Editing an antibody Fv against a bacterial sigma factor

The target is an RNA polymerase ECF-type sigma factor from Bacteroides pyogenes: MENEIELIKGCRAGSDSARKQLYTLYSQRMLAVCFRYTGDMDAAHDVLHDAFIKIFTNFSFRGDSSLTTWITRVMVTQSIDYLRREKKMSRLVVHEEQLPEVPDLPDMRERRSPKSN

The starting binder is an antibody Fv: VH: QVQLQQPGAELVKPGASVKLSCKASGYTFTNYFMHWVKQRPGRGLEWIGRILPIIDYTKYNEKFKSKATLTVDKPSSTAYMQLSSLTSEDSAVYYCARPDHDSGGGLYYWGQGTTLTVSS VL: QAVVTQESALTTSPGETVTLTCRSSTGAVTDFNFANWVQEKPDHLFTGLIGGTTNRFPGVPARFSGSLIGDKAALTITGAQTEDEAIYFCALFTNALTVFGGGTKLTVL

Predicted starting complex, target first:
């Protein structure tokens, strides 16, 4: 509880020490959240990593919920974005048999820019 | 209070198709997987698949890929499972169930089940 | 495809401690299998008990606890009661699928 208040203040201030503490405190629990969606551990680590980059780049926690609830929402949102890409990628794999031999398939990560709620 | 409402029974003829419904209330329907489970006497529970309504993402047990189709109607917060080419092996109780994110995603909320009878 | 194995039946008495187990054919059960325990009472009444190996769902009596014991997931009922007579299913998350065990019929005499 005291650690949470100081942790939030540090993350708002962009402190590298606070960011490391936040990651250490939450990463294992949030890896499990991501993995429940991805079903693949490498993908879960990628989603987790990308989600924490977003958290650190724009620490927008306002205190309307617990810190845990907020971080979980970020993880779920990023995991849903992964599933959206996976669904689209599966369709591209089916169509690739029909494509000309040379066209570069676009990096699907570049297409997941739509905002979340 | 999360609730999953299913019709109690359906009676259908062999060879037909049926669309079983699961009306959800008490939570944000689009944000949670909806799972479907089959139960026959002496055979325990069989997981059919899951659907994530916000993106229509589905995952199926291979055994059921040619039998079951999962869909949703977001405005009515209703999940559907269509079963095709019905045989007596499809006679069972079918449940919808929703996981709880905060408890590691285990199936917590269950519908009452629909008893499907496939009979001539 | 993975096979999840449970005891077919167990008998206990009121006040006793009983442990049900859940084994996977693919290897040791870990926290990333998110062991889920579900109770079936007469007339197809299903209620979730435990998710994520250890996490008791809201309203579930404290006598129910989940754990990993050796290579298996376990459901322990500390001080069994007559209303605990039911069928208990475990489910494991494996290869992005949910796989149910065969269920354990618990008799409380």
């Amino acid at each position: 509880m005291e650690n949470e208040i100081e942790l939030i203040k540090g993350c708002r201030a962009g402190s590298d020490s606070a960011r490391k503490q936040l990651y250490t405190l939450y990463s294992q629990r949030m890896l499990a959240v991501c993995f429940r969606y991805t079903g693949d551990m490498d993908a879960a680590h990628d989603v987790l990593h990308d989600a924490f980059i977003k958290i650190f780049t724009n620490f927008s926690f306002r205190g309307d919920s617990s810190l845990t609830t907020w971080i979980t929402r970020v993880m779920v949102t990023q995991s849903i974005d992964y599933l959206r890409r996976e669904k689209k990628m599966s369709r591209l794999v089916v169509h690739e048999e029909q494509l000309p031999e040379v066209p570069d398939l676009p990096d699907m990560r570049e297409r997941r820019s739509p905002k979340s709620n | 209070q999360v609730q999953l409402q299913q019709p109690g029974a359906e009676l259908v003829k062999p060879g037909a198709s049926v669309k079983l419904s699961c009306k959800a209330s008490g939570y944000t329907f689009t944000n949670y997987f909806m799972h479907w489970v089959k139960q026959r006497p002496g055979r325990g529970l069989e997981w059919i698949g899951r659907i994530l309504p916000i993106i229509d993402y589905t995952k199926y047990n291979e055994k059921f890929k040619s039998k079951a189709t999962l869909t949703v109607d977001k405005p009515s917060s209703t999940a559907y499972m269509q079963l095709s080419s019905l045989t007596s092996e499809d006679s069972a109780v079918y449940y919808c169930a929703r996981p709880d994110h905060d408890s590691g995603g285990g199936l917590y909320y269950w519908g009452q089940g629909t008893t499907l009878t496939v009979s001539s | 495809q993975a096979v999840v194995t449970q005891e077919s039946a167990l008998t206990t008495s009121p006040g006793e401690t009983v442990t049900l187990t859940c084994r996977s054919s693919t290897g040791a059960v870990t926290d990333f299998n998110f062991a889920n325990w579900v109770q079936e009472k007469p007339d197809h009444l299903f209620t979730g008990l435990i998710g994520g190996t250890t996490n008791r769902f809201p309203g579930v009596p404290a006598r129910f606890s989940g754990s990993l014991i050796g290579d298996k997931a376990a459901l322990t009922i500390t001080g069994a009661q007559t209303e605990d007579e039911a069928i208990y299913f475990c489910a494991l998350f494996t290869n992005a699928l949910t796989v149910f065990g065969g269920g354990t019929k618990l008799t409380v005499l």

The site is mostly helical. The light chain (VL) covers target L31, A32, F35, R36, G39 and M41, while the heavy chain (VH) meets target Y37 and a stretch from V76 to K87. Binder residues always carry VH or VL here, and unprefixed residues belong to the target. Numbering is sequential along each chain and follows no antibody scheme. All structures and outcomes are computed predictions of the interface, not measurements.

Trial 1 makes VH F33I and VH Y57V. VH F33 rests on Y37 and L83, and VH Y57 lies against L83 and hydrogen bonds to E86. The variant scores below the start, which remains the running best. The isoleucine keeps only Y37, and the valine merely grazes K87. The smaller side chains probably cannot reach L83 and E86.

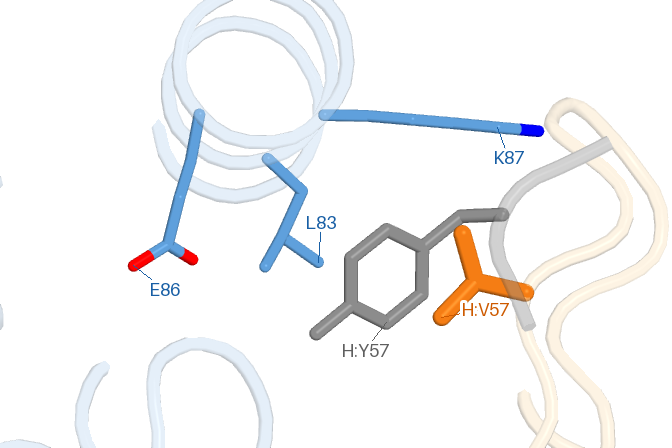
VH Y57V near L83, E86 and K87, with the old side chain gray, the new one orange and target residues blue. The close-ups each come from a single predicted structure, whose polar contacts are dashed; a bond that most other predictions lack is treated as absent in the text.

Trial 2 pairs VH Y57L with VL F34D. The tyrosine contacts L83 and E86, and the phenylalanine covers A32, F35 and R36. Predicted affinity is far lower, and both edits are dropped. The leucine retains L83 but cannot bond to E86. The aspartate forms a salt bridge with R36 while giving up A32 and F35, and this charge pair apparently cannot repay the combined losses.

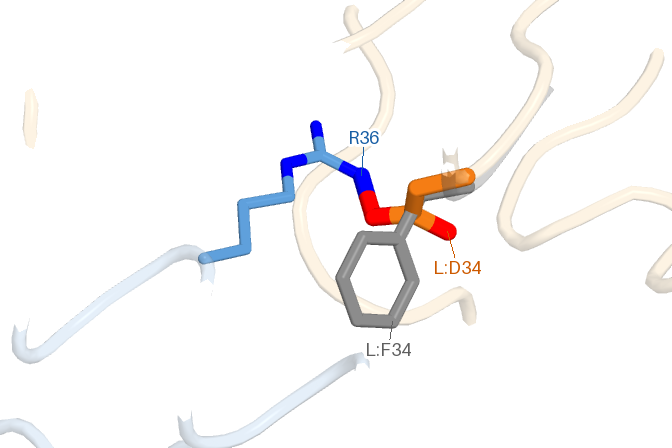
VL F34D beside target R36.

Trial 3 introduces VL D31G, where the aspartate has no stable contact, and VL F34V, replacing the ring over A32, F35 and R36. This is a better predicted binder and becomes the running best. The valine keeps all three partners, and the glycine skims M41. The binder shifts, adding hydrogen bonds from VH N31 to Y37 and from VH R50 to the R36 backbone. These may explain the gain, but neither edit can be credited alone.

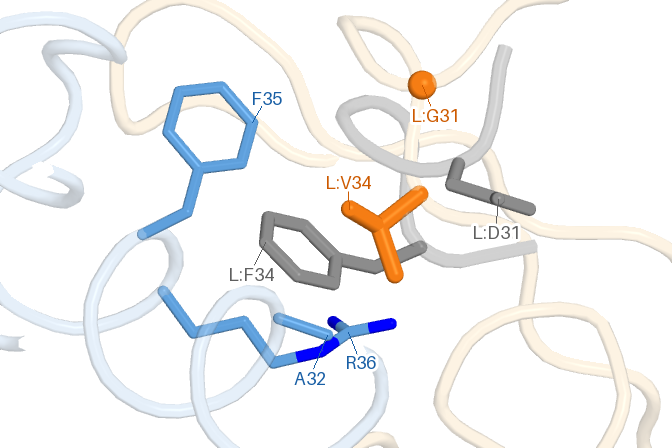
VL F34V and VL D31G with target A32, F35 and R36.

Trial 4 combines VH R50N, VH G105Q and VL F93S. The arginine bonds to the R36 backbone, the glycine brushes V33 and R36, and the phenylalanine covers F35, R36 and G39. The set is computed to be strongly unfavorable and is discarded. No reliable pose emerges, so lost bonding, lost aromatic packing and crowding at the glycine are only possible causes.

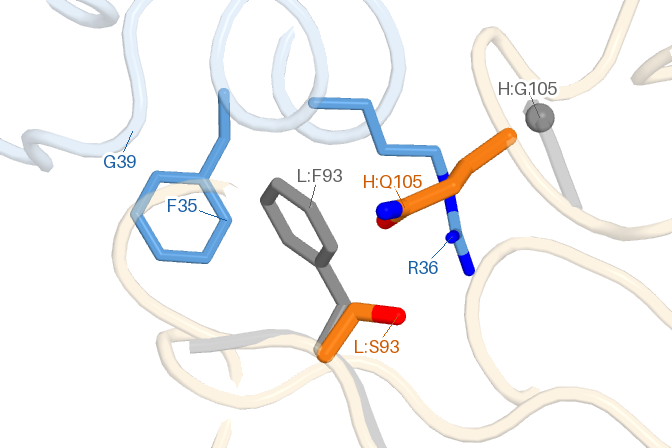
VL F93S and VH G105Q laid onto the earlier pose, with target F35, R36 and G39.

Trial 5 makes VH S103D and VH G106M in the third heavy-chain loop, where the serine grazes R29 and the glycine grazes R36. The variant outperforms the running best in silico, and both edits carry forward. VH D103 gains a salt bridge and a backbone hydrogen bond with R36, which the methionine touches only lightly. The pose also moves, bringing VH L52 and VH I55 back onto I80. Pairing an acid with the positive arginine is a likely contributor, though it is not tested alone.

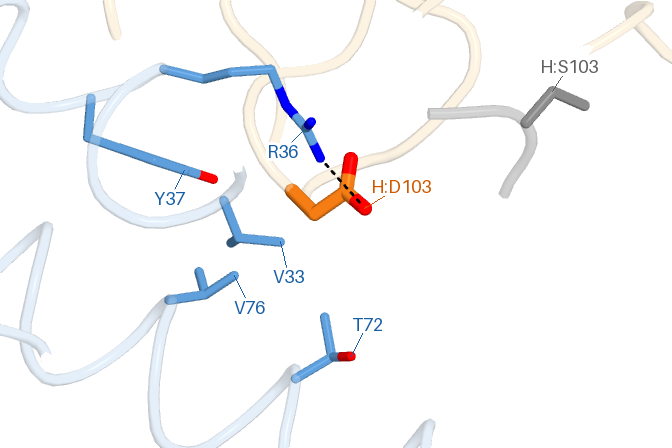
VH S103D among target V33, R36, Y37, T72 and V76.

Trial 6 tests VH D56Q and VL F32Y. The aspartate has a backbone hydrogen bond with K87, and the phenylalanine sits on L31, A32, F35 and M41. The result is a poorer predicted binder and is set aside. The glutamine loses the bond, the tyrosine keeps only M41, and the VH D103 salt bridge breaks. A hydroxyl may be ill suited to this nonpolar patch.

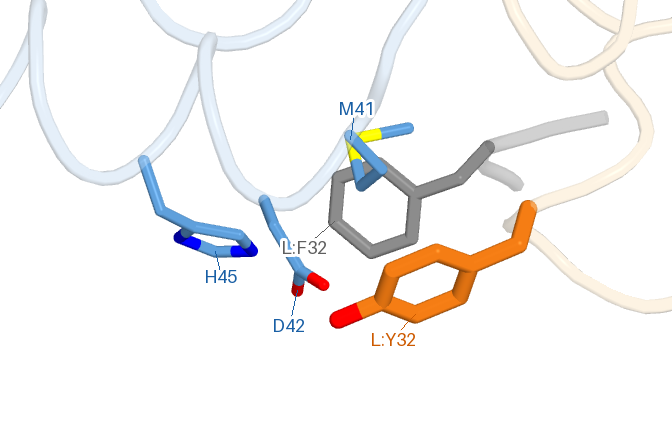
VL F32Y near target M41, D42 and H45.

Trial 7 applies VH D103T and VL F32W, replacing the acid paired with R36 and the ring on L31, A32, F35 and M41. It scores far below the running best, which stands. The threonine has no lasting contact, and the tryptophan holds just L31 and M41. Both the missing charge and an awkward fit of the larger ring could contribute.

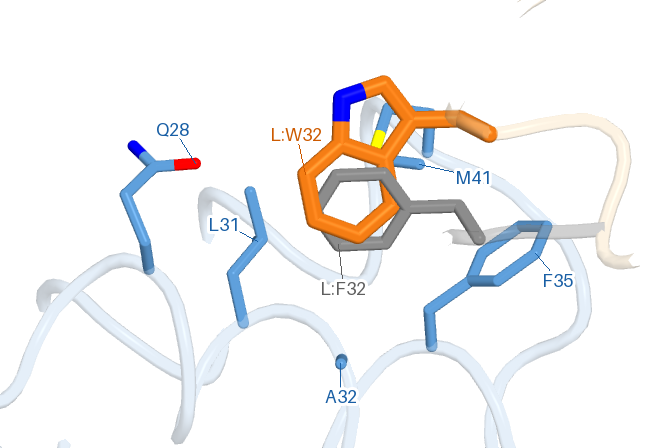
VL F32W with target Q28, L31, A32, F35 and M41.

Trial 8 makes VH H101Y and VH M106G. At this stage the histidine has no stable partner, and the methionine brushes R36. The pair underperforms by a wide margin in silico and is not kept. The tyrosine packs against R36 and Y37, but the binder moves, and VH D103 loses its bonds to R36 while VH D102 loses its bond to Y37. The new packing seems to come at the expense of the loop's polar contacts.

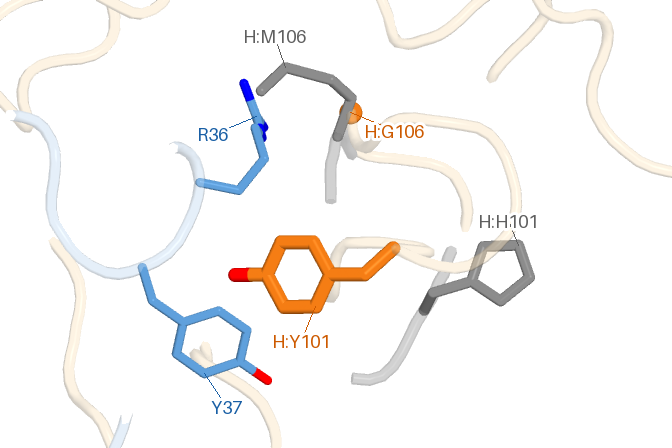
VH H101Y and VH M106G beside target R36 and Y37.

Trial 9 joins VH D103F, at the salt bridge to R36, with VL F93E, at a ring lying on F35 and R36. Predicted affinity is much lower, so neither stays. The new phenylalanine finds no steady partner, the glutamate only skims F35 and G39, and backbone bonds to Y37 disappear. Acid and aromatic ring appear not to be interchangeable between these positions.

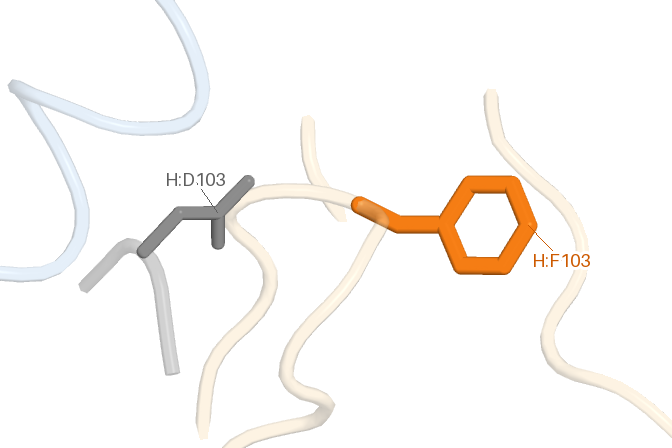
VH D103F, with no target residue close enough to draw.

Trial 10 combines VH Y57V and VH D103T. The tyrosine touches L83 and K87 and bonds to E86, while the aspartate pairs with R36. This much poorer predicted binder is discarded. The valine just reaches K87, and the threonine grazes R29, A32 and V33. Removing polar anchors from separate parts of the site plausibly accounts for the drop.

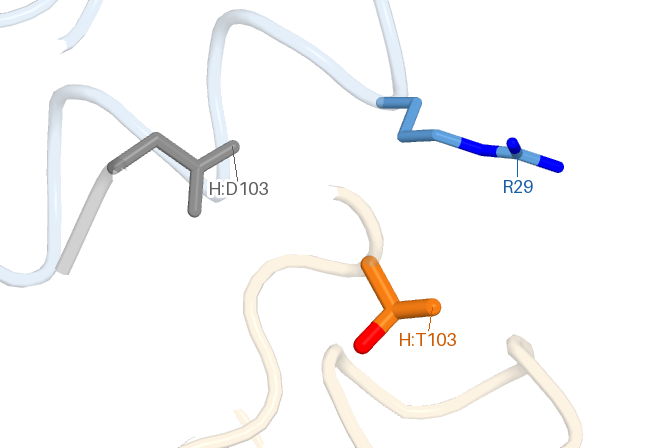
VH D103T near target R29.

Trial 11 tries VH G104E with VL F32Y. The glycine makes backbone hydrogen bonds with R36 and Y37, and the phenylalanine covers L31, A32, F35 and M41. The edits are computed to be very unfavorable and are dropped. The glutamate holds R36 but not Y37, the tyrosine loses A32 and F35, and the VH D103 salt bridge goes. A side chain in place of glycine may distort the loop, compounding the tyrosine's reduced packing.

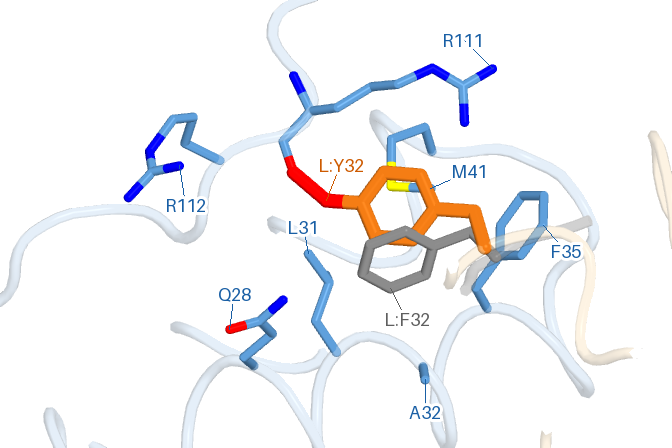
VL F32Y with target Q28, L31, A32, F35, M41, R111 and R112.

Trial 12 makes VH I54K, VH Y57W and VL V34F. The isoleucine rests on I80, the tyrosine contacts L83, E86 and K87, and the valine by now has no steady contact. Predicted affinity is higher, making this the running best. The tryptophan keeps L83 and the hydrogen bond to E86, the restored phenylalanine covers A32, F35 and R36, and the lysine scarcely meets I80. Recovered VL packing is a plausible reason, but the edits' shares cannot be separated.

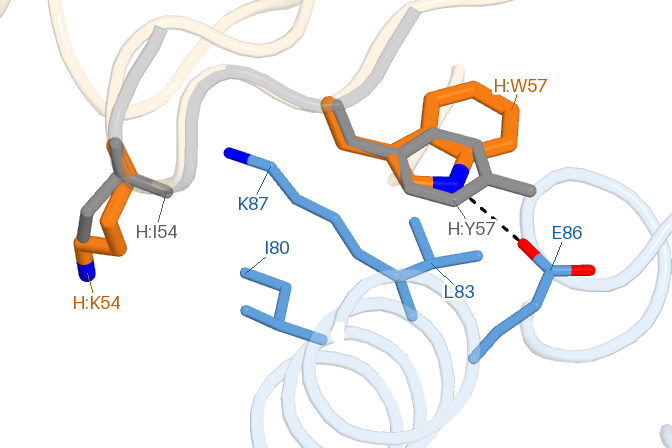
VH Y57W and VH I54K along target I80, L83, E86 and K87.

Trial 13 introduces VH F33L, VH D102S and VH D103E. VH F33 lies on Y37, VH D102 bonds to Y37 and forms a salt bridge with R73, and VH D103 pairs with R36. The variant scores far below the running best and is rejected. The leucine and serine make only glancing contacts, and the glutamate makes no steady one. Since glutamate keeps the charge, reaching R36 probably also depends on side-chain length or loop shape.

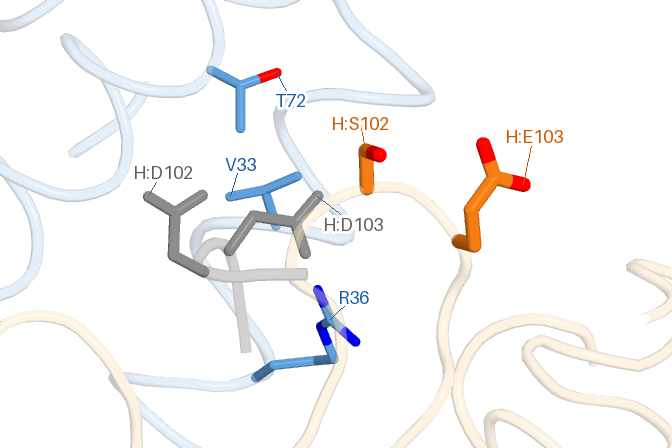
VH D103E and VH D102S with target V33, R36 and T72.

Trial 14 tests VH D102E and VL F34L. The aspartate engages Y37 and R73, and the ring spans A32, F35 and R36. The pair underperforms in silico and is left behind. The glutamate keeps the backbone bond to Y37 but loses R73, and the leucine retains only R36. Even these conservative edits seem to spoil the local fit.

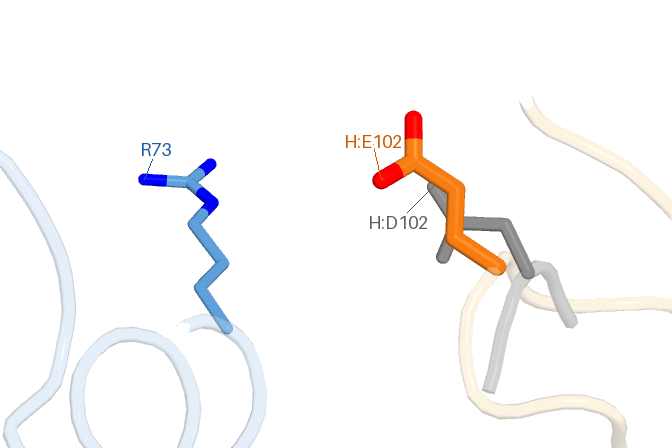
VH D102E beside target R73.

Trial 15 makes VH T58K and VH L107P, at positions with no stable target contact. Predicted affinity is essentially unchanged, and the running best stays as it is. Neither new residue engages the target. Elsewhere, gains at I80 and K87 may offset a lost backbone bond to R36.

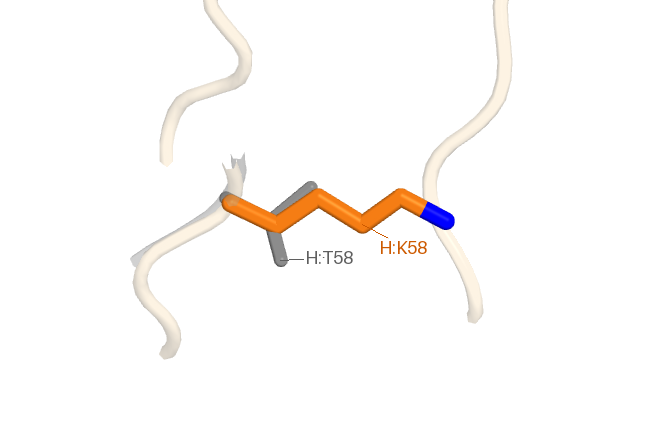
VH T58K, with no target residue within drawing range.

Trial 16 pairs VH L52N with VH G104D. The leucine rests on I80, and the glycine's backbone bonds to R36 and Y37. The variant is a far poorer predicted binder and is dropped. Its pose is too uncertain to assign contacts. A polar amide may suit I80 poorly, and the loop may need its glycine.

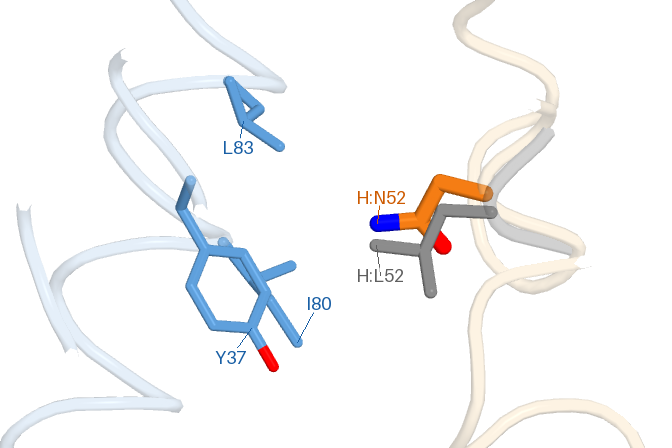
VH L52N laid onto the earlier pose, near target Y37, I80 and L83.

Trial 17 applies VH L52R and VL F93S, replacing the leucine on I80 and the ring on F35, R36 and G39. The combination is computed to be highly unfavorable and is not kept. Again there is no dependable pose to read, though removing hydrophobic packing from both chains is a reasonable explanation.

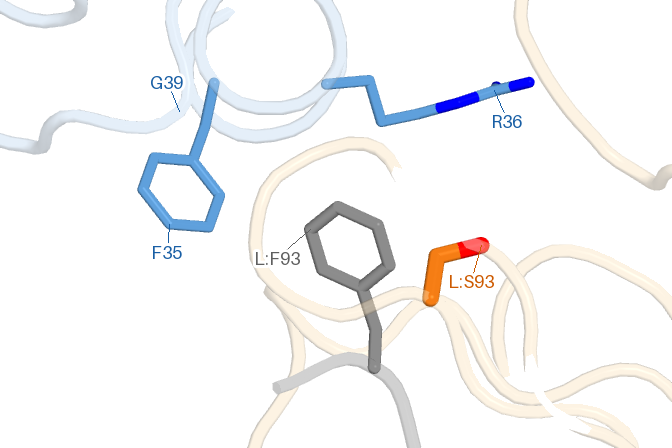
VL F93S with target F35, R36 and G39.

The overall best is the design from trial 12, a far better predicted binder than the start. It carries VH I54K, VH Y57W, VH S103D, VH G106M and VL D31G, with VL F34 restored: VH: QVQLQQPGAELVKPGASVKLSCKASGYTFTNYFMHWVKQRPGRGLEWIGRILPKIDWTKYNEKFKSKATLTVDKPSSTAYMQLSSLTSEDSAVYYCARPDHDDGGMLYYWGQGTTLTVSS VL: QAVVTQESALTTSPGETVTLTCRSSTGAVTGFNFANWVQEKPDHLFTGLIGGTTNRFPGVPARFSGSLIGDKAALTITGAQTEDEAIYFCALFTNALTVFGGGTKLTVL

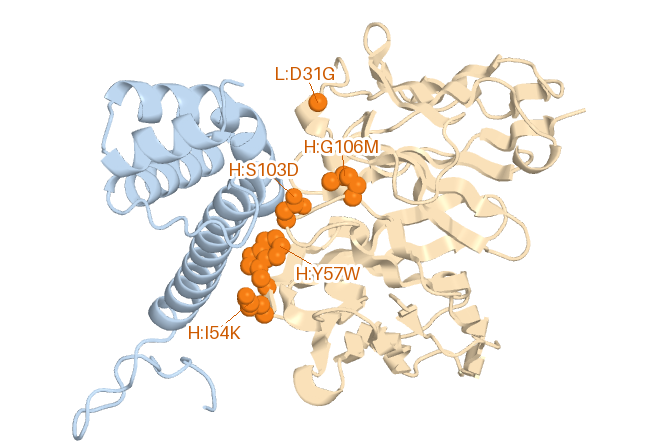
The final complex, with the target pale blue, the binder pale orange and side chains that differ from the start as orange spheres.

Against this target, the predictions favor hydrophobic packing from both chains together with an acidic loop. Phenylalanines at VL 32, VL 34 and VL 93 cover the patch around F35, although valine at VL 34 also appears in an improved design. VH F33 rests on Y37, and the aliphatic VH L52 and VH I55 meet I80. VH 57 is best served by an aromatic hydrogen bond donor, tyrosine or tryptophan, that reaches both L83 and E86. In the loop, aspartates at VH 102 and VH 103 pair with R73 and R36 respectively, and VH G104 adds backbone bonds to R36 and Y37.

Because the edits come in groups, each preference is an inference. With that caution, the predictions favor avoiding small side chains at VH 33 and VH 57, larger or more polar rings at VL 32, and polar residues at VH 52 and VL 93. They also weigh against lengthening or neutralizing either loop aspartate, and against adding an acidic side chain at VH 104.